# Nanobody design against a Spirochaetales acyl carrier protein

The target is acyl carrier protein from Spirochaetales.

Target sequence: MSNNEVFEKVKAIIADKLAVDEDSITRDSSFVNDLKADSMDILDLVSGFEEEFDITIPDDKGRAFETVGEAVDYLATLI

Starting nanobody, numbered sequentially along the chain: QVQLVESGGGLVQAGGSLRLSCAASGSTSGIELMGWYRQAPGKQRELVAVINDDGDTRYADSVEGRSTISSDNAKNTVYLQLSSLKPEDTAVYYCNALVLDDDNPTLFYLYWGQGTQVTVSS

Here is the predicted structure of the unmutated complex.
């Protein structure tokens, strides 16, 4: 699955879980600052990503996330 | 860096109870949420219960009414009490933490423990 294909699926999941306009989401969108995700929203997204891509996200200790693009790039490495 | 250590797993008969513990250590000041996931053989990992810093909780439907998550914030420890256990509850239970960066709270980290086995015999 290409990185852009991952991005499109990630956008759809974010729009569904956070009730935001899918077309407003960019790779530079911050989950916390721009999308206003709280801690439970972030866990809902993690579960949605694991289900969509049929993966188990590993403990990549010390990896920080801020933006949708960072999440997409990371998810693409796991698929 | 945050380290998560689970304990309390084991073998229990159906209808029994277990209390799981997860202790967080290291750079714990930014912990926003802790919780429990589980993964049964051949299944995807699923959320079991979470508790945030304000004491708000959420439970998976499969364990609602049979589980209680609680925290001891002074020790950075969360507990999951499981009761009325069924063979279907057999899984590796993973502790999880969501941590905001101290300097830039738009950054977040996800940490997982190594897991503790719960086995429910019929």
């Amino acid at each position: 699955m290409s990185n852009n294909e991952v991005f499109e699926k990630v956008k759809a999941i974010i729009a569904d879980k956070l009730a935001v306009d899918e077309d407003s989401i960019t790779r530079d969108s911050s989950f916390v600052n721009d999308l206003k995700a709280d801690s439970m929203d972030i866990l809902d997204l993690v579960s949605g990503f694991e289900e969509e891509f049929d993966i188990t996200i590993p403990d990549d200790k010390g990896r920080a996330f801020e933006t949708v693009g960072e999440a997409v790039d990371y998810l693409a490495t796991l698929i | 860096q945050v380290q998560l250590v689970e304990s309390g797993g084991g073998l229990v008969q159906a209808g029994g109870s277990l209390r799981l513990s997860c202790a967080a250590s290291g750079s714990t000041s930014g912990i926003e949420l802790m919780g429990w996931y589980r993964q049964a053989p051949g299944k995807q990992r699923e959320l079991v219960a979470v508790i945030n810093d304000d004491g708000d909780t959420r439970y998976a439907d499969s364990v609602e009414g049979r589980s209680t998550i609680s925290s001891d914030n002074a020790k950075n420890t969360v507990y999951l009490q499981l009761s009325s256990l069924k063979p279907e509850d057999t899984a590796v239970y993973y502790c999880n933490a969501l941590v905001l960066d101290d300097d830039n709270p738009t950054l977040f980290y996800l940490y997982w423990g190594q897991g503790t086995q719960v086995t429910v015999s019929s």

Nothing here was measured: all structures and effects on binding are model predictions.

## The binder loops near target Ser39 and Leu43

Predicted binding after the CDR3 edits p.Asn96Asp and p.Pro105Ile is reduced. Both positions only graze the target, before and after: 96 at Leu43 and 105 at Val32. The binder's framework Arg45 also stops packing against target Thr56. Adding negative charge beside an acidic protein or removing a loop-stiffening proline could each be costly, but the mutant cannot separate them.

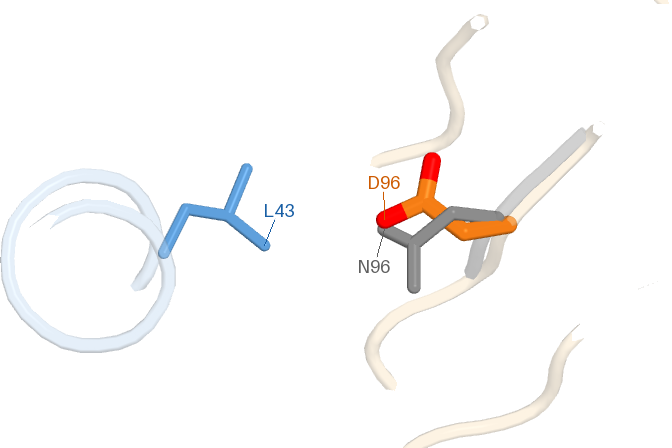
Close-up of p.Asn96Asp near target Leu43, with the old side chain in gray, the new one in orange and target residues in blue. The close-ups each come from a single predicted structure, whose polar contacts are dashed; the discussion ignores those that don't recur across predictions.

The CDR1 mutant p.Glu32Gln is predicted to bind about as strongly as the parent. Glutamate and glutamine both just brush target Ser39, so the charge at this peripheral position seems to matter little. The parent is kept.

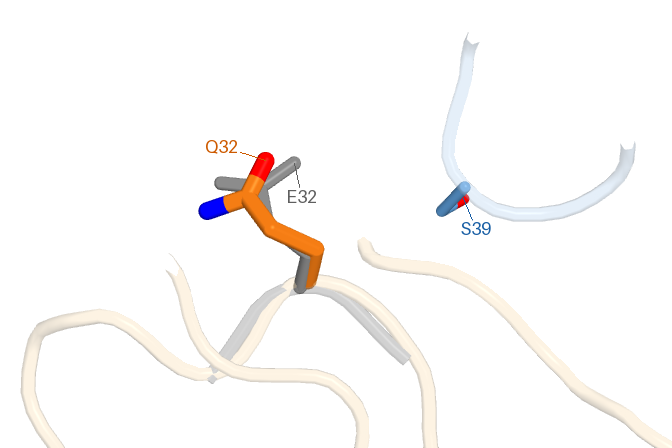
The p.Glu32Gln edit beside target Ser39.

The predicted effect of p.Leu98Phe with p.Leu110Asn, both in CDR3, is much weaker binding. In the parent, binder Leu98 rests against target Ser39 and Ile42, while binder Leu110 lies at the fringe of target Leu43, Val46 and Asp59. The mutant has no reliably modelled pose, so its contacts are unknown. A bulky ring may crowd the first site, or a polar amide may suit the largely hydrophobic second one poorly.

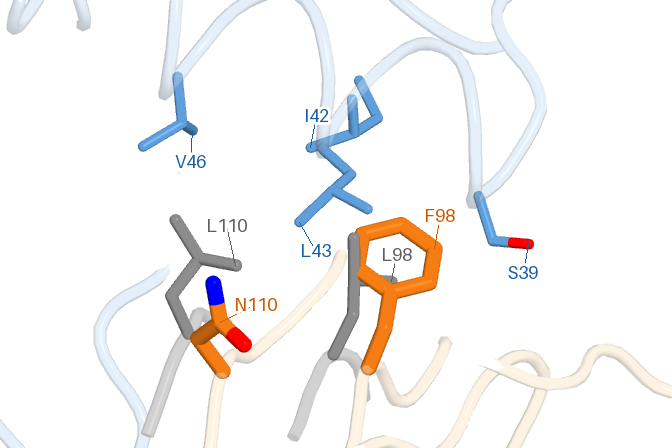
The p.Leu98Phe and p.Leu110Asn edits with target Ser39, Ile42, Leu43 and Val46.

## CDR3 and the surface around target Ile42 and Phe65

Binding after p.Arg58Met in CDR2 and p.Phe108Trp in CDR3 is predicted to fall. Binder Arg58 forms a salt bridge with target Asp44, whereas methionine finds no stable contact. Tryptophan keeps the packing of binder Phe108 against target Phe31, Ile42 and Phe65 and its backbone hydrogen bond with Phe65, adding another bond to that backbone. Nearby, binder Leu110 gains target Val46, but binder Tyr109 loses target Gly62 and Arg63. Either the missing salt bridge or a loop displaced by the larger ring could be responsible.

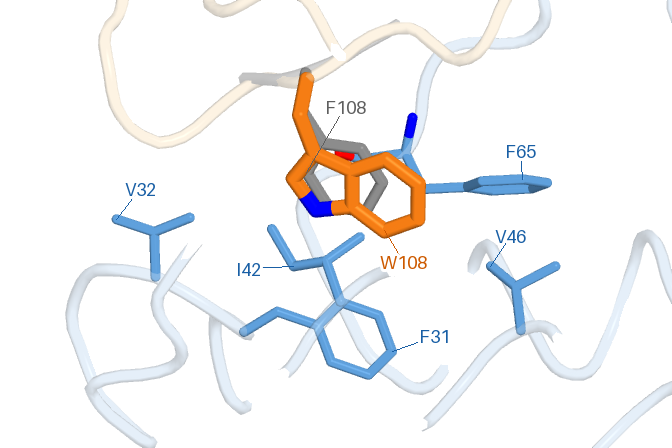
The p.Phe108Trp edit among target Phe31, Val32, Ile42, Val46 and Phe65.

The mutant combining p.Ile31Leu in CDR1 with p.Leu110Ile is predicted to bind more strongly, and it becomes the parent. Binder position 31 has no steady contact with either side chain. Position 110 stays in light contact with target Val46 and Asp59 while trading Leu43 for Ile42. Binder Gln44 loses its hydrogen bond to the backbone of target Glu50. These contacts do not explain the gain, and neither edit can be credited alone.

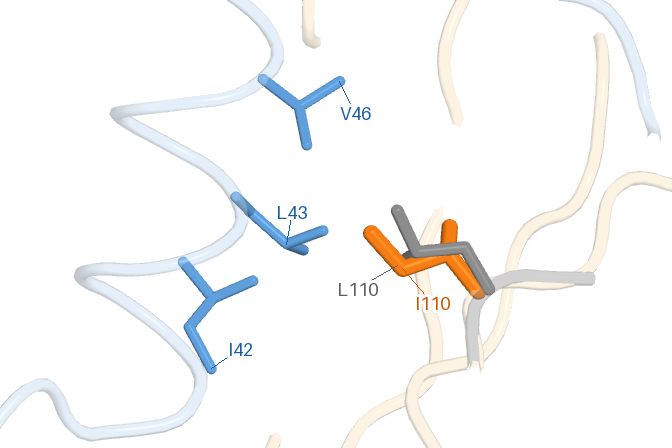
The p.Leu110Ile edit near target Ile42, Leu43 and Val46.

With p.Leu98Asn and p.Phe108Lys, the computed result is far weaker binding. Both binder positions give up their packing on target Ile42, and 108 also loses target Phe31 and Phe65. Instead, the new asparagine hydrogen-bonds to target Ser39 and Arg63, and the lysine to Ser39. The pose shifts, separating binder Leu33 from target Leu43 and binder Gln44 from target Asp54. New polar bonds apparently cannot compensate for the lost hydrophobic packing.

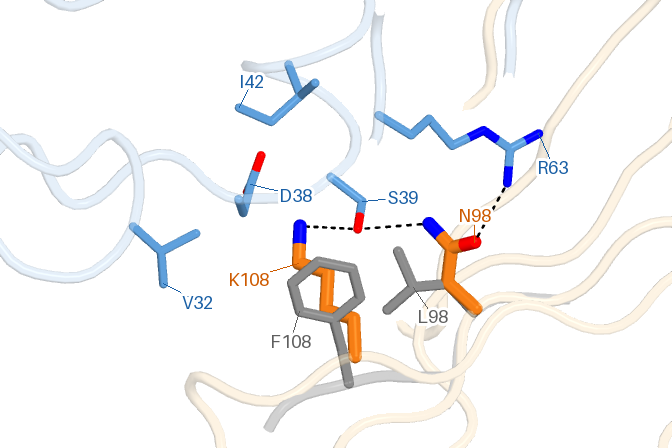
The p.Phe108Lys and p.Leu98Asn edits, with the old binder laid onto the new pose, near target Val32, Asp38, Ser39, Ile42 and Arg63.

Modelled binding after p.Leu98Met alone is reduced. Methionine packs against the same target residues as leucine, Ser39 and Ile42, and the binder even gains contacts elsewhere, including Tyr111 against target Gly62. The contacts therefore leave the loss unexplained. Leucine's compact, branched shape may fit better than a longer, more flexible chain.

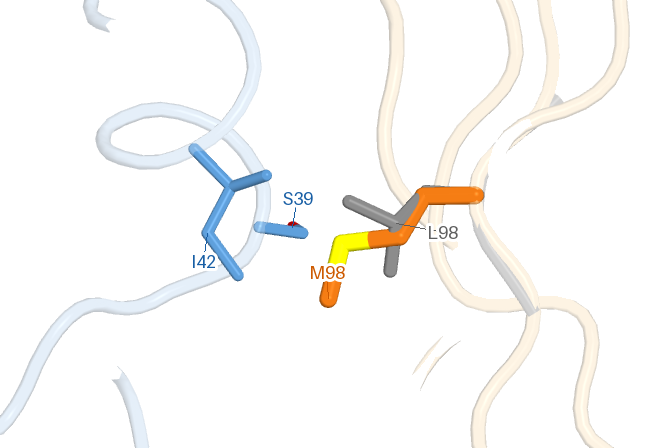
The p.Leu98Met edit against target Ser39 and Ile42.

The mutant with p.Asp54Gly in CDR2 and p.Leu107Lys in CDR3 is expected to bind more strongly, and both edits are carried forward. Binder position 54 makes no lasting contact either way, and 107 packs against target Glu66 as leucine or lysine. No new salt bridge appears. Together the edits make the binder more positive, which plausibly suits this acidic target, though their separate contributions are unknown.

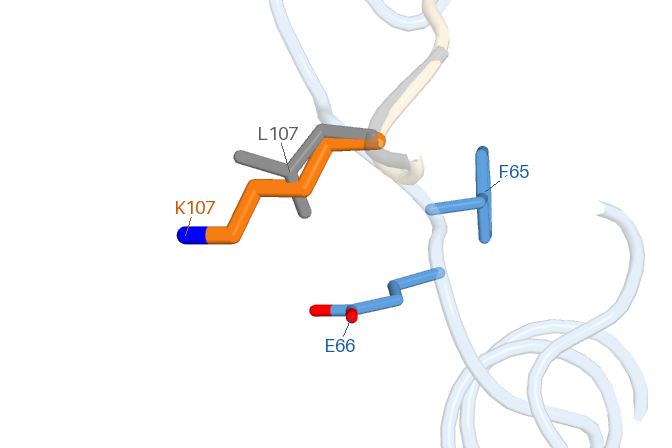
The p.Leu107Lys edit beside target Phe65 and Glu66.

The predicted effect of p.Phe108Leu is that binding gets much weaker. Leucine retains the backbone hydrogen bond with target Phe65 and the packing on Ile42, but no longer packs against Phe31 or Phe65. Binder Tyr109 also loses target Arg63. Gains elsewhere, including binder Tyr37 and Leu98 on target Leu43 and a salt bridge from binder Arg45 to target Asp59, do not make up for this. The site seems to need the reach and flat face of an aromatic ring.

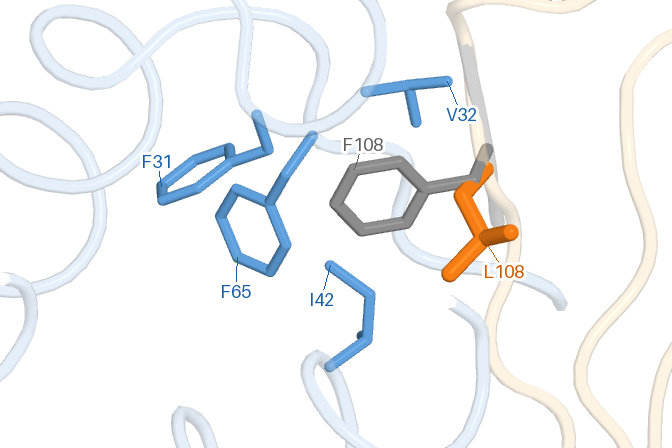
The p.Phe108Leu edit among target Phe31, Val32, Ile42 and Phe65.

Predicted binding after p.Phe108Ile is also reduced, though less severely. Isoleucine likewise keeps target Ile42 and the backbone bond while losing the packing against both target phenylalanines. It additionally reaches target Val32, which may soften the loss. Hydrophobicity alone does not appear sufficient here.

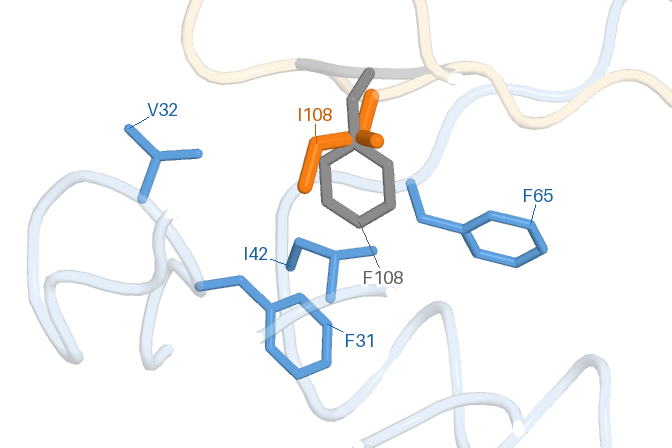
The p.Phe108Ile edit with target Phe31, Val32, Ile42 and Phe65.

The mutant pairing p.Leu98Glu with p.Ile110Leu is expected to bind far less strongly. Binder position 98 leaves target Ser39 and Ile42 to form a salt bridge with Arg63, and the restored leucine at 110 packs against target Asp59, Asp60 and Arg63. The pose moves, breaking the salt bridge from binder Arg45 to target Glu50 and the packing of binder Leu33 on target Leu43. Since earlier parents held the usual pose with leucine at 110, a charge introduced beside target Ile42 is the likelier cause.

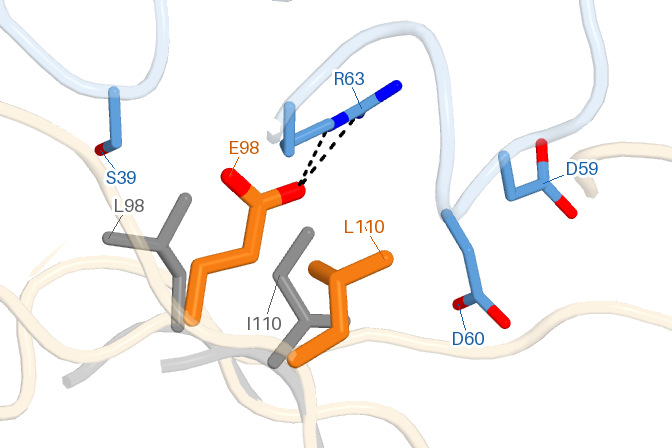
The p.Ile110Leu and p.Leu98Glu edits, with the old binder overlaid on the new pose, near target Ser39, Asp59, Asp60 and Arg63.

Combining p.Phe108Ile with p.Tyr111Phe is predicted to weaken binding greatly. Isoleucine makes the same contacts as it does in the single mutant. Binder position 111 goes from skimming target Asp59 and Gly62 to packing against Gly62. The drop exceeds that for p.Phe108Ile alone on the same parent, suggesting that the tyrosine hydroxyl helps in this context, although the contacts do not show how.

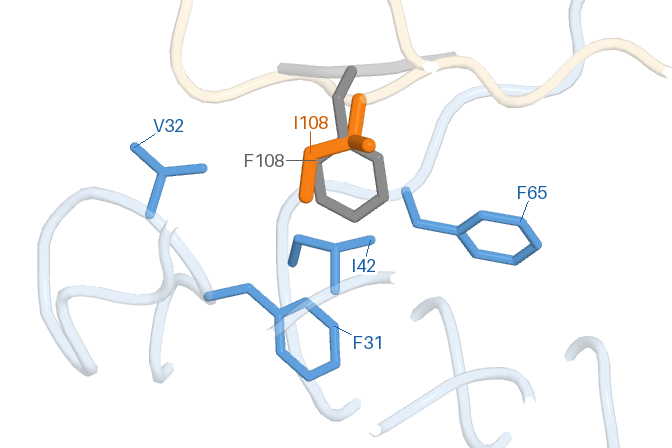
The p.Phe108Ile edit of the double mutant, among target Phe31, Val32, Ile42 and Phe65.

## CDR2 and target Met40

Binding after the CDR2 edit p.Val50Asp is predicted to improve greatly, and this mutant becomes the parent. Valine packs against target Met40 and Leu43, whereas aspartate hardly reaches Met40. The new contacts lie elsewhere: binder Tyr37 and Asn96 pack against target Leu43, and binder Arg58 hydrogen-bonds to the backbone of target Met40. An acid near hydrophobic residues on an acidic target is a surprising fit. It may act indirectly, by repositioning its neighbours.

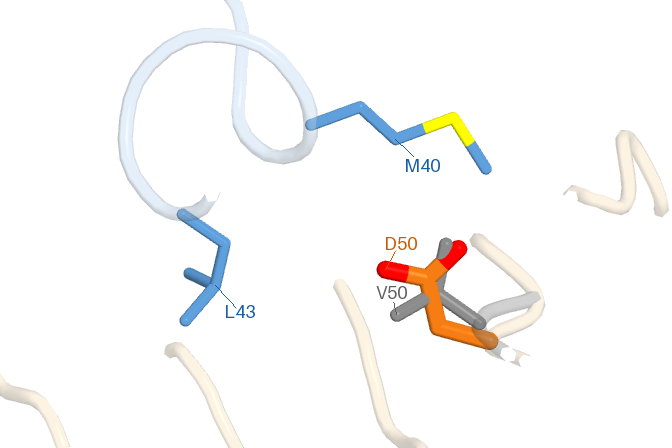
The p.Val50Asp edit near target Met40 and Leu43.

The mutant with p.Asp50Ala and p.Asn96Tyr is predicted to bind much less strongly. Alanine packs against target Met40, and tyrosine takes over asparagine's contact with target Leu43. Binder Leu47 now reaches Leu43 too, but binder Leu33 loses it, and the hydrogen bonds from binder Arg58 to target Met40 and binder Gln39 to target Thr56 disappear. Removing the aspartate, crowding Leu43 with a large ring, or both may disturb this patch.

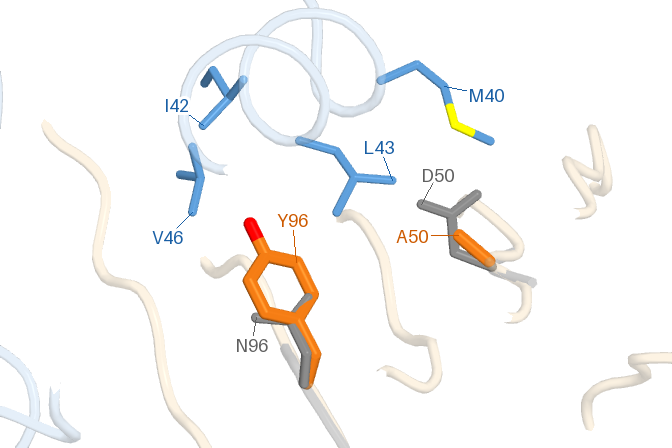
The p.Asn96Tyr and p.Asp50Ala edits with target Met40, Ile42, Leu43 and Val46.

The expected effect of p.Asp56Glu in CDR2 is that binding gets neither stronger nor weaker. The longer side chain keeps its charge and turns a glancing contact with target Met40 into packing, while binder Asn96 loses target Leu43. These changes may offset each other, or both may be minor. The parent is retained.

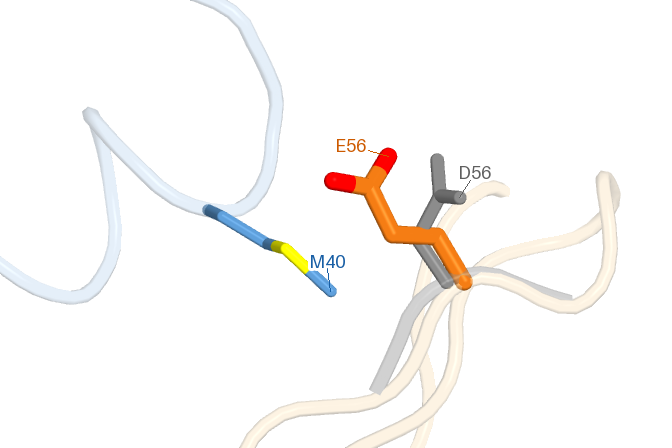
The p.Asp56Glu edit beside target Met40.

## From target Met40 across to Glu66

Modelled binding after p.Leu33Phe in CDR1 and p.Tyr109Met in CDR3 is sharply reduced. Phenylalanine contacts target Ser39, Met40 and Leu43 just as leucine does, but binder Asn96 comes away from Leu43. Methionine keeps tyrosine's contacts with target Gly62 and Ala64 and loses Arg63. Extra bulk at 33 and the missing ring at 109 are both plausible costs, and neither is tested alone.

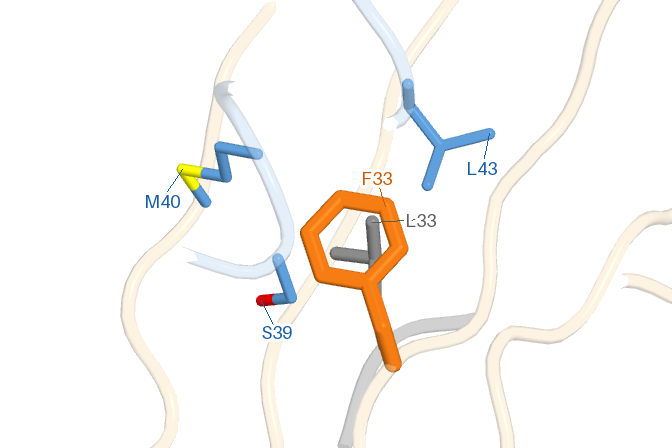
The p.Leu33Phe edit against target Ser39, Met40 and Leu43.

The mutant carrying p.Asp50Val and p.Lys107Ile is expected to bind less strongly. Valine again packs against target Met40, but binder Tyr37 and Leu98 lose target Leu43. Isoleucine rests on target Glu66 as lysine does, without the complementary charge. The result agrees with the earlier advantage of aspartate over valine at binder position 50, though the share due to 107 is unknown.

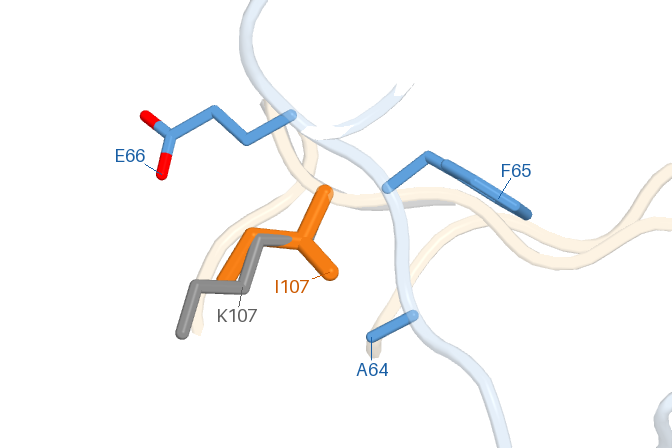
The p.Lys107Ile edit near target Ala64, Phe65 and Glu66.

For p.Asp56Trp with p.Phe108Ala, the predicted outcome is far weaker binding. Tryptophan loses even the aspartate's faint contact with target Met40. Alanine gives up target Phe31 and Ile42, lies against Ala64 and Phe65, and bonds to the backbone of Ala64 in place of Phe65. The binder adopts a different pose. Losing the ring fits the other results at 108, although the tryptophan may contribute.

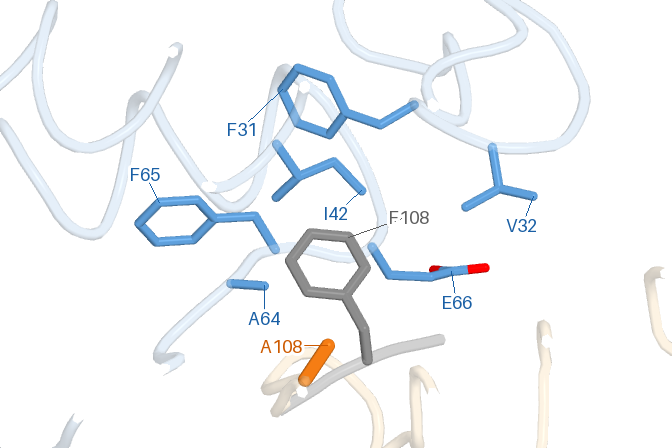
The p.Phe108Ala edit with target Phe31, Val32, Ile42, Ala64, Phe65 and Glu66.

## What the target wants from a binder

The best design carries p.Ile31Leu, p.Val50Asp, p.Asp54Gly, p.Leu107Lys and p.Leu110Ile. It is predicted to bind far more strongly than the starting nanobody, with a confidently modelled interface.

Final sequence: QVQLVESGGGLVQAGGSLRLSCAASGSTSGLELMGWYRQAPGKQRELVADINDGGDTRYADSVEGRSTISSDNAKNTVYLQLSSLKPEDTAVYYCNALVLDDDNPTKFYIYWGQGTQVTVSS

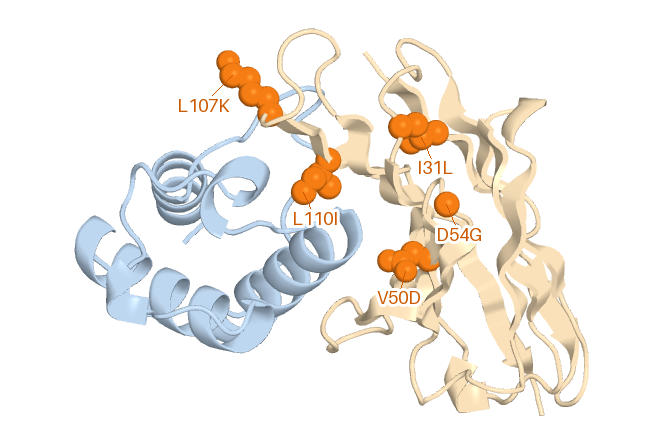
The whole final complex, with the target in pale blue, the binder in pale orange and side chains that differ from the start as orange spheres.

The predictions favor hydrophobic packing at the centre, with closely matched shapes. Binder position 108 is best served by phenylalanine, which packs against target Phe31, Ile42 and Phe65 while its backbone pairs with Phe65. Position 98 prefers leucine against target Ser39, Ile42 and Leu43, where even methionine falls short. On evidence from paired edits only, the predictions also favor keeping binder Leu33 over target Met40 and Leu43, Ile110 near target Ile42, and Tyr109 and Tyr111 along the target loop around Gly62.

Around this centre, they favor polar side chains. Aspartate at binder position 50 gives the clearest single gain despite little direct contact. The best design keeps salt bridges from binder Arg45 and Arg58 to target Glu50 and Asp44, respectively, and places binder Thr106 and Lys107 against target Glu66. Binder positions 32 and 56 tolerate the conservative edits tried.

The predictions argue against aliphatic replacements at binder position 108, polar or charged groups at 98 or 108, and, less certainly, larger rings at 33, 96 or 98. They also give little reason to chase extra contacts, since several mutants gain hydrogen bonds or salt bridges and still lose predicted binding strength when the central packing is disturbed.